# Exploring a nanobody's interface with a bacterial HicB-like antitoxin

The starting design is a nanobody that lies along a helix of its target, a bacterial HicB-like antitoxin protein, and reaches across to a neighboring strand.

Target sequence: MIKEKQQFKVIIEQDADGLFVASVPSLPGCHTQAKTIAELKKRVREAISLCLEVAQTDPQYRKKLELFAYEPNFLGLDLVTV

Starting nanobody: EVQLVESGGGLVQTGDSLRLSCAASGSDDDLTDGAWFRQAPGKQRELVARVLIMDRPEYADFAKVRFTISRDTAKQTVYLQMSSLRPEDTAVYYCAVAMEERTYWGQGTQVTVSS

In silico complex, binder last:
């Protein structure tokens, strides 16, 4: 039986200077930036990896993770004319 | 393969300062995220401080006033400046660096603070 991989929702945005910014809602303080989407995806995996090491070793961070256990499901964006 | 070289530990007296260094080599990736952990005898390893590319550094409560984490991306190095050291800071200090889509750990450097 193939072991299920752990997945994290990532919010990707682009700032006014054109930099891409990623944040991970389920991992407090886990965010990064890059000039390209490809580099951003690489850096977000690195940030997640480090945060998971912190979670394995630090009880204070584990407490924070319990506070952020629930995430809303994203359903979409819509446009409303006014 | 990423290699980490930790340095700066040693035996010091209460009230002294030390600067720990963790230099990464063996990769073209930028060092953007880093952390320091410590493990005292008979205790579990604990976070001391971490720094991510976008954030202000985060510290454990015991470190907030006395310790400063920083990085120098040009030198691929993460630092921990420790001041006002106390005997309870005695521990092996480990750096952790996120590079090449995973976390690498240093071998640890001993810090011993005498009374």
């Amino acid at each position: 039986m193939i072991k299920e991989k752990q997945q994290f929702k990532v919010i990707i945005e682009q700032d006014a200077d054109g930099l891409f910014v990623a944040s991970v809602p389920s991992l407090p303080g886990c965010h990064t930036q890059a000039k390209t989407i490809a580099e951003l995806k690489k850096r977000v995996r690195e940030a997640i990896s480090l945060c998971l090491e912190v979670a394995q070793t630090d009880p204070q961070y584990r407490k924070k993770l319990e506070l952020f256990a629930y995430e809303p499901n994203f359903l979409g964006l819509d446009l409303v004319t006014v | 393969e990423v290699q980490l070289v930790e340095s700066g530990g040693g035996l010091v007296q209460t009230g002294d300062s030390l600067r720990l260094s963790c230099a990464a080599s063996g990769s073209d990736d930028d060092l953007t995220d880093g952390a320091w952990f410590r493990q005292a005898p008979g205790k579990q390893r604990e976070l001391v401080a971490r720094v991510l590319i976008m954030d202000r550094p985060e510290y454990a409560d015991f470190a907030k006033v006395r310790f400063t984490i920083s990085r120098d991306t040009a030198k691929q190095t993460v630092y921990l400046q420790m001041s006002s050291l106390r005997p309870e800071d005695t521990a092996v200090y480990y750096c952790a660096v996120a590079m090449e889509e995973r976390t690498y750990w240093g071998q640890g450097t001993q810090v011993t603070v005498s009374s």

Residues are numbered sequentially along each chain, without an antibody numbering scheme. All structures and binding effects here are computed, and none has been measured.

The nanobody's CDR1 and CDR3 loops meet the charged stretch of the helix, at target K42, R43, R45 and E46. Farther along, binder A35, F37 and L47 cover a hydrophobic patch around target L50 and V54. CDR2 faces the target's P28 loop and the strand from H31 to Q33.

## D to S at position 30

Changing D to S at position 30 in CDR1 gives a design predicted to bind worse than the start. The aspartate forms a salt bridge with target R43, though it also sits near the like charge of target E39. Serine makes no lasting contact, so the lost attraction may outweigh the relief from repulsion. D30 stays.

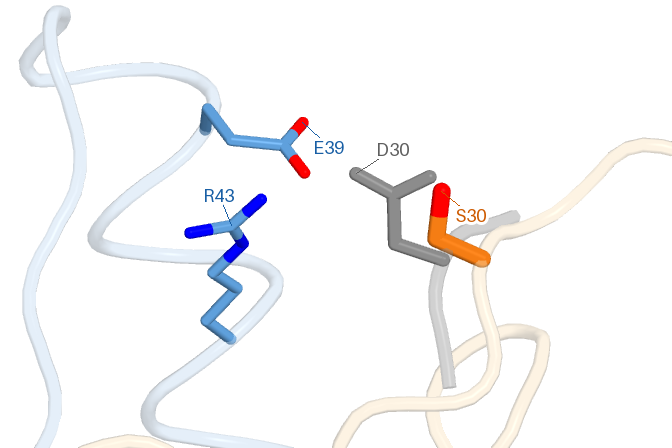
D to S at position 30 near target E39 and R43, with the old side chain in gray, the new one in orange and target residues in blue. These views use one predicted model apiece and draw its polar contacts as dashes; a bond that most other predictions lack is treated as absent in the text.

## T to S at position 32

The calculation favors T to S at position 32, also in CDR1. Threonine rests against target R43, whereas serine, a methyl group smaller, hydrogen bonds to target E46. Binder W105 gains a hydrogen bond to target E53, while binder D30 loses its charge interactions and binder D61 its hydrogen bond to target Q60. The smaller residue may let the interface settle differently. This becomes the best design so far.

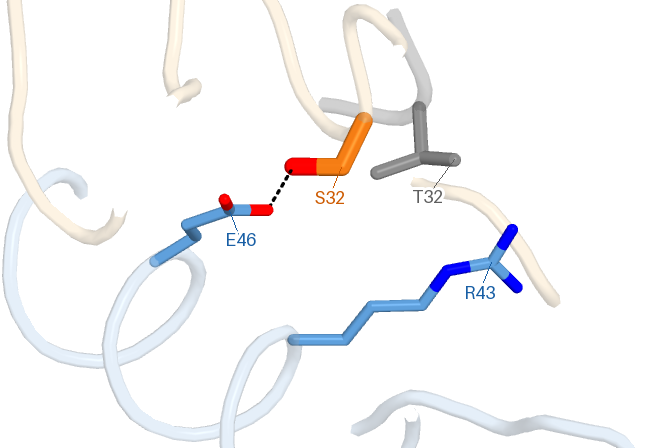
T to S at position 32, with target R43 and E46.

## D to F at position 55

With D to F at position 55 in CDR2, predicted binding is worse. The aspartate hydrogen bonds to target H31. Phenylalanine instead lies across target H31, T32 and Q33, and binder M54 loses contact with H31. A greasy ring seems a poor exchange on this polar strand, and D55 is retained.

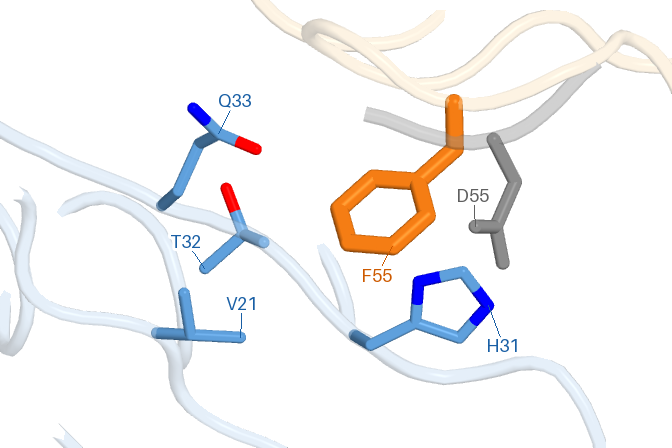
D to F at position 55, with target V21, H31, T32 and Q33.

## E to G at position 101

E to G at position 101 in CDR3 leaves predicted binding about the same. Glutamate leans on target K42 and R45 and forms a salt bridge with R45. Glycine gives all that up but preserves the backbone hydrogen bond to target E46, suggesting that the side chain adds little overall. The mutation is not adopted.

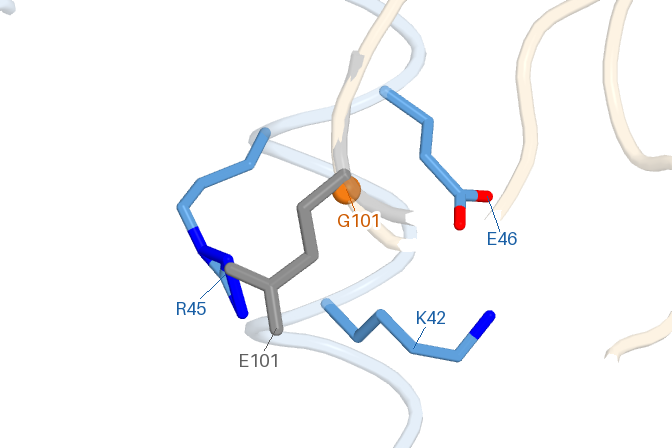
E to G at position 101, with target K42, R45 and E46.

## M to A at position 54

The calculation is essentially indifferent to M to A at position 54 in CDR2. Methionine spreads over target V21, H31, T32 and Q33, while alanine only grazes H31 and Q33. That broad contact is apparently worth less than it looks. M54 remains.

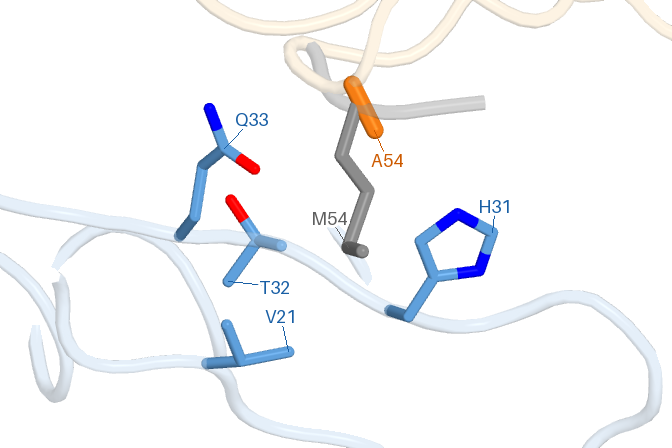
M to A at position 54, with target V21, H31, T32 and Q33.

## L to N at position 52

L to N at position 52 in CDR2 is predicted to bind better. Leucine just brushes target G29, and asparagine just brushes target H31, so direct contacts hardly explain it. Elsewhere, binder D33 comes to rest on target A47 and binder M54 leaves target V21, perhaps reflecting a shift in the loops. The best design so far now carries S32 and N52.

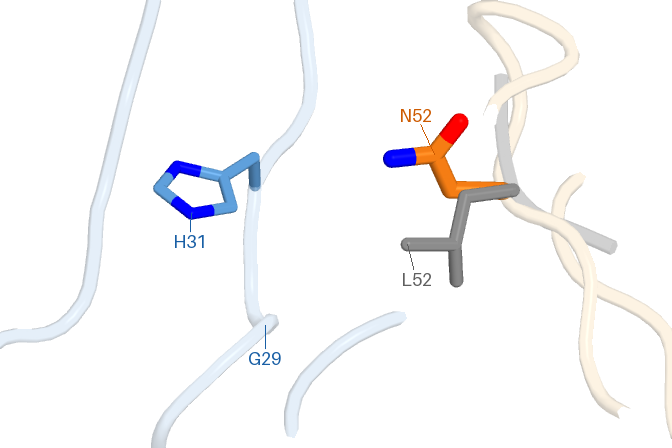
L to N at position 52, with target G29 and H31.

## S to I at position 32

S to I at position 32 is strongly disfavored by the calculation. Isoleucine cannot make serine's hydrogen bond to target E46, and no reliable binding arrangement emerges. Its branched bulk is probably too much for the space beside the helix. Serine stays.

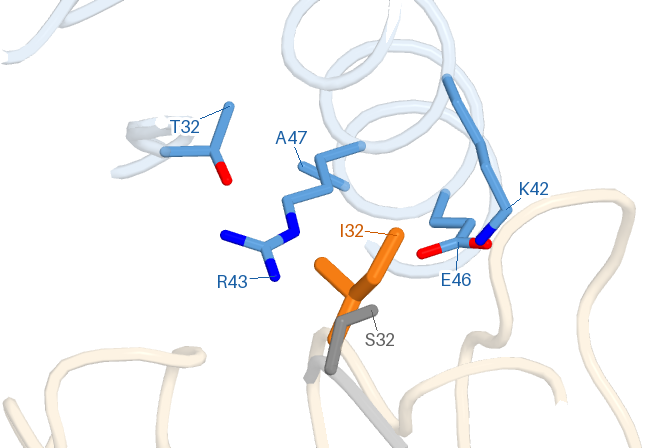
S to I at position 32, laid onto the earlier design's pose, with target T32, K42, R43, E46 and A47.

## S to A at position 32

Predicted binding is about unchanged with S to A at position 32. Alanine touches target E46 without hydrogen bonding to it, which suggests that serine's small size matters more than its hydroxyl. The best design so far keeps S32.

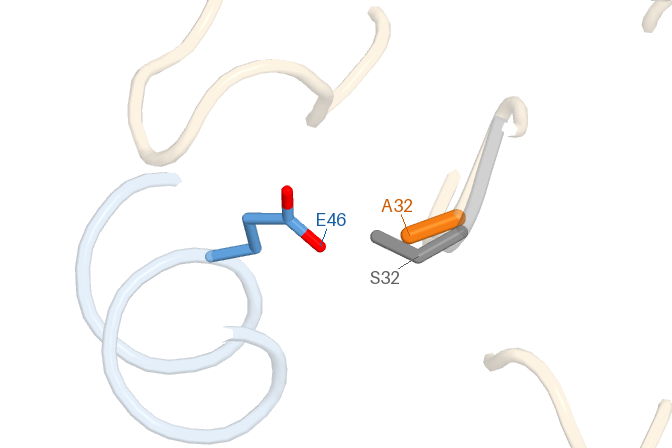
S to A at position 32, with target E46.

## E to R at position 101

E to R at position 101 is predicted to bind far worse, and the complex cannot be modelled with confidence. The mutation puts a long, positive side chain where glutamate meets target K42 and R45. Since glycine is tolerated here, repulsion or crowding is a likelier cause than the missing salt bridge. E101 stays.

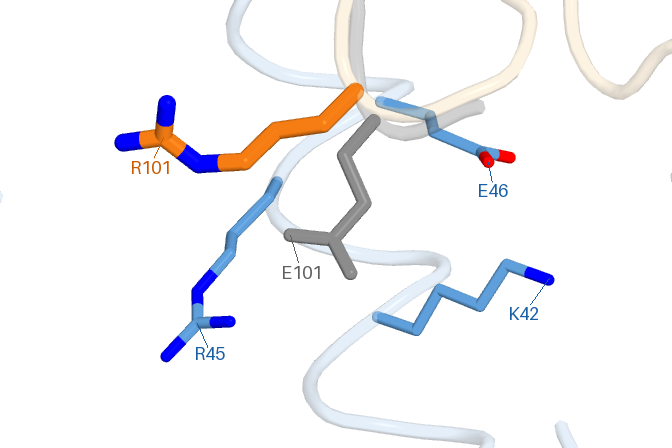
E to R at position 101, with target K42, R45 and E46.

## A to L at position 35

The calculation heavily disfavors A to L at position 35 in CDR1. Alanine sits directly against target L50, and with leucine the nanobody finds no convincing placement. A hydrophobic patch may invite a larger hydrophobic partner, but this spot appears already full. A35 is kept.

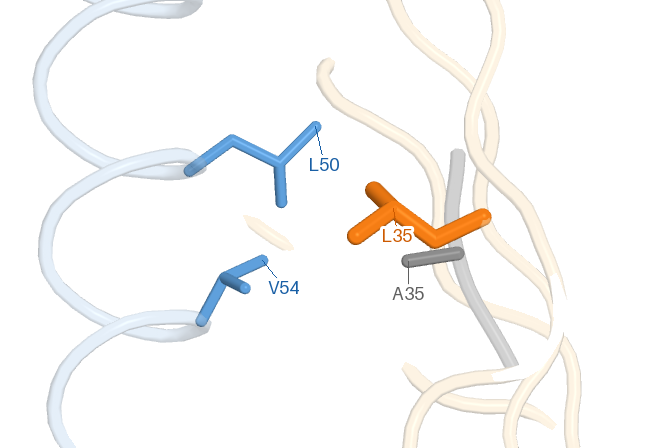
A to L at position 35, with target L50 and V54.

## I to V at position 53

Trimming I to V at position 53 in CDR2 gives a design predicted to bind better. Isoleucine touches target T32 and R43, while valine keeps only the T32 contact. The shorter side chain may ease crowding near R43, though the contacts do not settle this. V53 joins S32 and N52 in the best design so far.

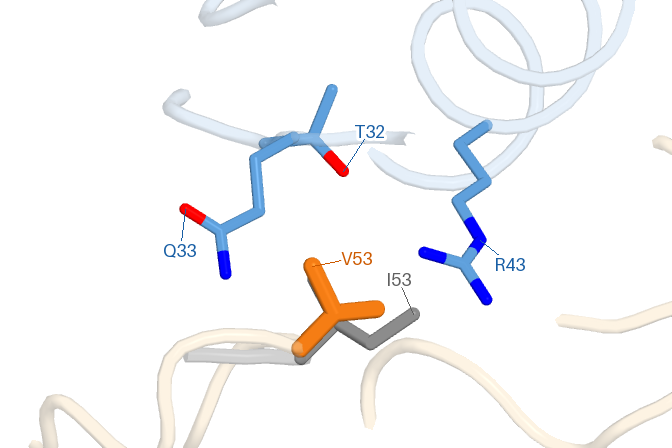
I to V at position 53, with target T32, Q33 and R43.

## R to K at position 50

R to K at position 50 in CDR2 is disfavored by the calculation. Arginine hydrogen bonds to the backbone of target P28, whereas lysine bonds to the backbone of target G29. The charge is conserved, so arginine's reach and hydrogen bonding geometry probably matter. R50 remains.

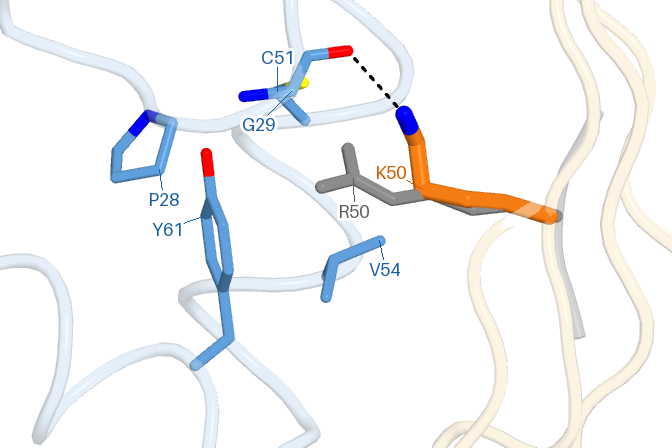
R to K at position 50, with target P28, G29, C51, V54 and Y61.

## A to L at position 35, with V53 present

Made in the design carrying V53, A to L at position 35 is predicted to bind far worse. Once more, replacing the alanine that meets target L50 leaves no trustworthy model of the complex. The smaller residue in CDR2 does not seem to make room here, and alanine stays.

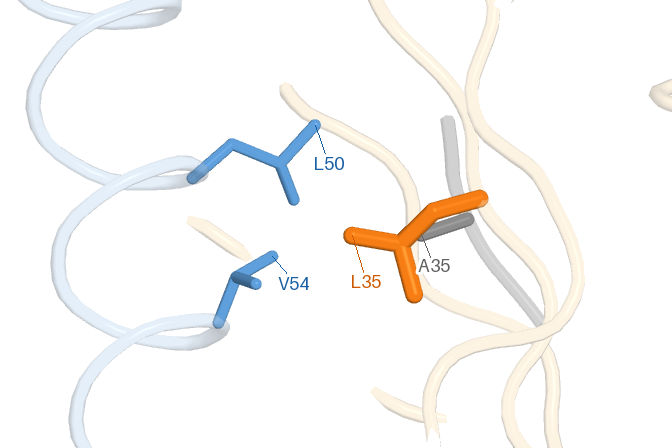
A to L at position 35, with target L50 and V54.

## G to N at position 34

Predicted binding worsens with G to N at position 34 in CDR1. Both residues only skim target L50, although binder L47 loses contact with target D58 and binder S32 presses against target E46. The contacts offer no clear cause, but glycine may allow a backbone shape that suits the loop. G34 is retained.

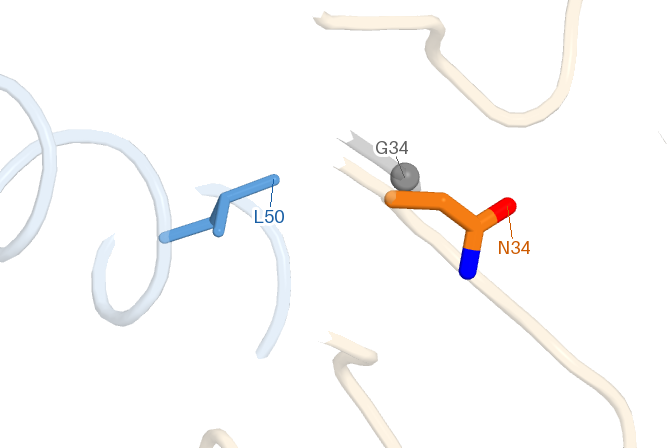
G to N at position 34, with target L50.

## S to D at position 32

The design with S to D at position 32 is predicted to bind much worse. Aspartate gains a salt bridge to target R43, but it places a negative charge beside target E46, serine's hydrogen bond partner. Repulsion and added bulk plausibly outweigh the new attraction. S32 stays.

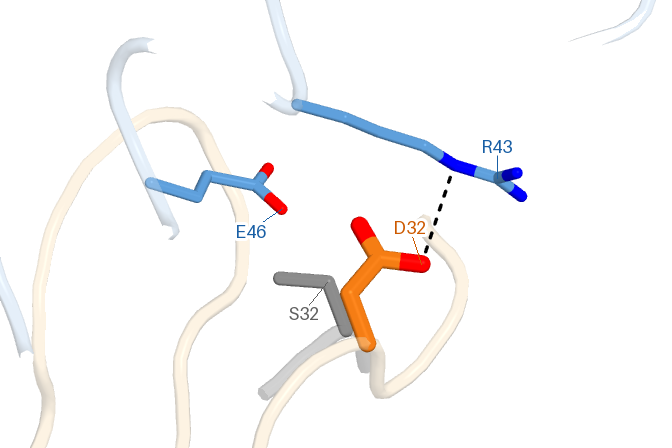
S to D at position 32, with target R43 and E46.

## R to Q at position 50

R to Q at position 50 is strongly disfavored by the calculation. Glutamine loses the hydrogen bond to the backbone of target P28 and makes only glancing contact with target V54. Shorter and neutral, it seems unable to hold the target loop, which lysine at least still reaches. Arginine is kept.

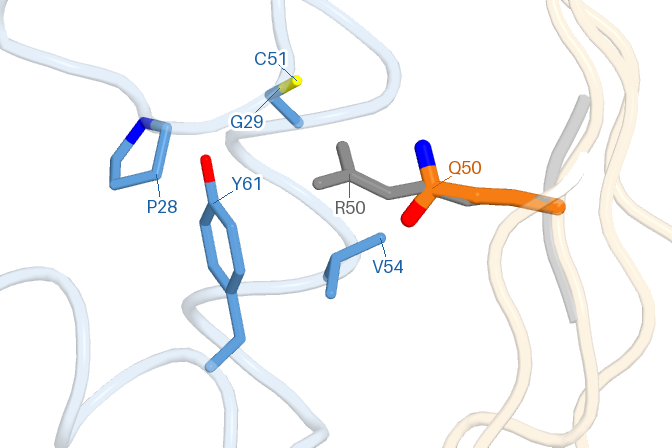
R to Q at position 50, with target P28, G29, C51, V54 and Y61.

## N to L at position 52

Reverting N to L at position 52 is predicted to bind far worse. Leucine leans on target H31, which asparagine only brushes. Binder M54 regains target V21, but binder V53 loses target T32. Position 52 may therefore act by shaping how its neighbors meet the strand. N52 stays.

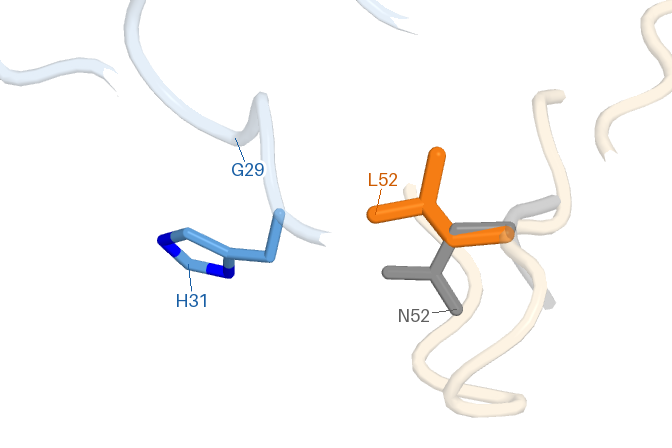
N to L at position 52, with target G29 and H31.

## The overall best design

The best design combines T to S at position 32, L to N at position 52 and I to V at position 53. It is predicted to bind far better than the start, with moderate confidence in the modelled interface.

Final nanobody: EVQLVESGGGLVQTGDSLRLSCAASGSDDDLSDGAWFRQAPGKQRELVARVNVMDRPEYADFAKVRFTISRDTAKQTVYLQMSSLRPEDTAVYYCAVAMEERTYWGQGTQVTVSS

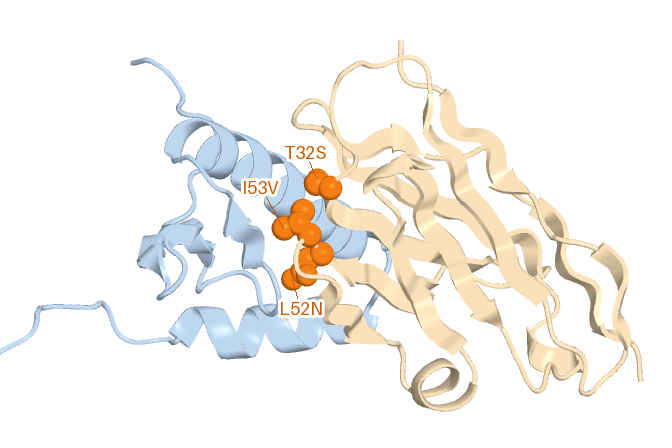
The final complex, with the target in pale blue, the binder in pale orange and side chains that differ from the start as orange spheres.

## What this target wants from a binder

The predictions favor a close fit along the target helix, with a small, uncharged serine or alanine at binder position 32 facing target E46. Near target L50, they favor keeping binder G34 and A35. Binder F37 and L47 cover target V54, the CDR3 backbone bonds to target E46 and S49, and binder W105 meets target E53, though F37, L47 and W105 are untested by mutation.

In CDR2, the calculation prefers arginine at 50 to reach the target's P28 backbone, asparagine over leucine at 52, and valine over isoleucine at 53. The side chains of binder M54 and E101 appear less important than their contacts suggest.

The predictions argue against bulk at binder positions 32 and 35, a negative charge at 32, arginine at 101 beside target K42 and R45, and phenylalanine at 55. On this surface, they favor a side chain that fits over one that simply touches more.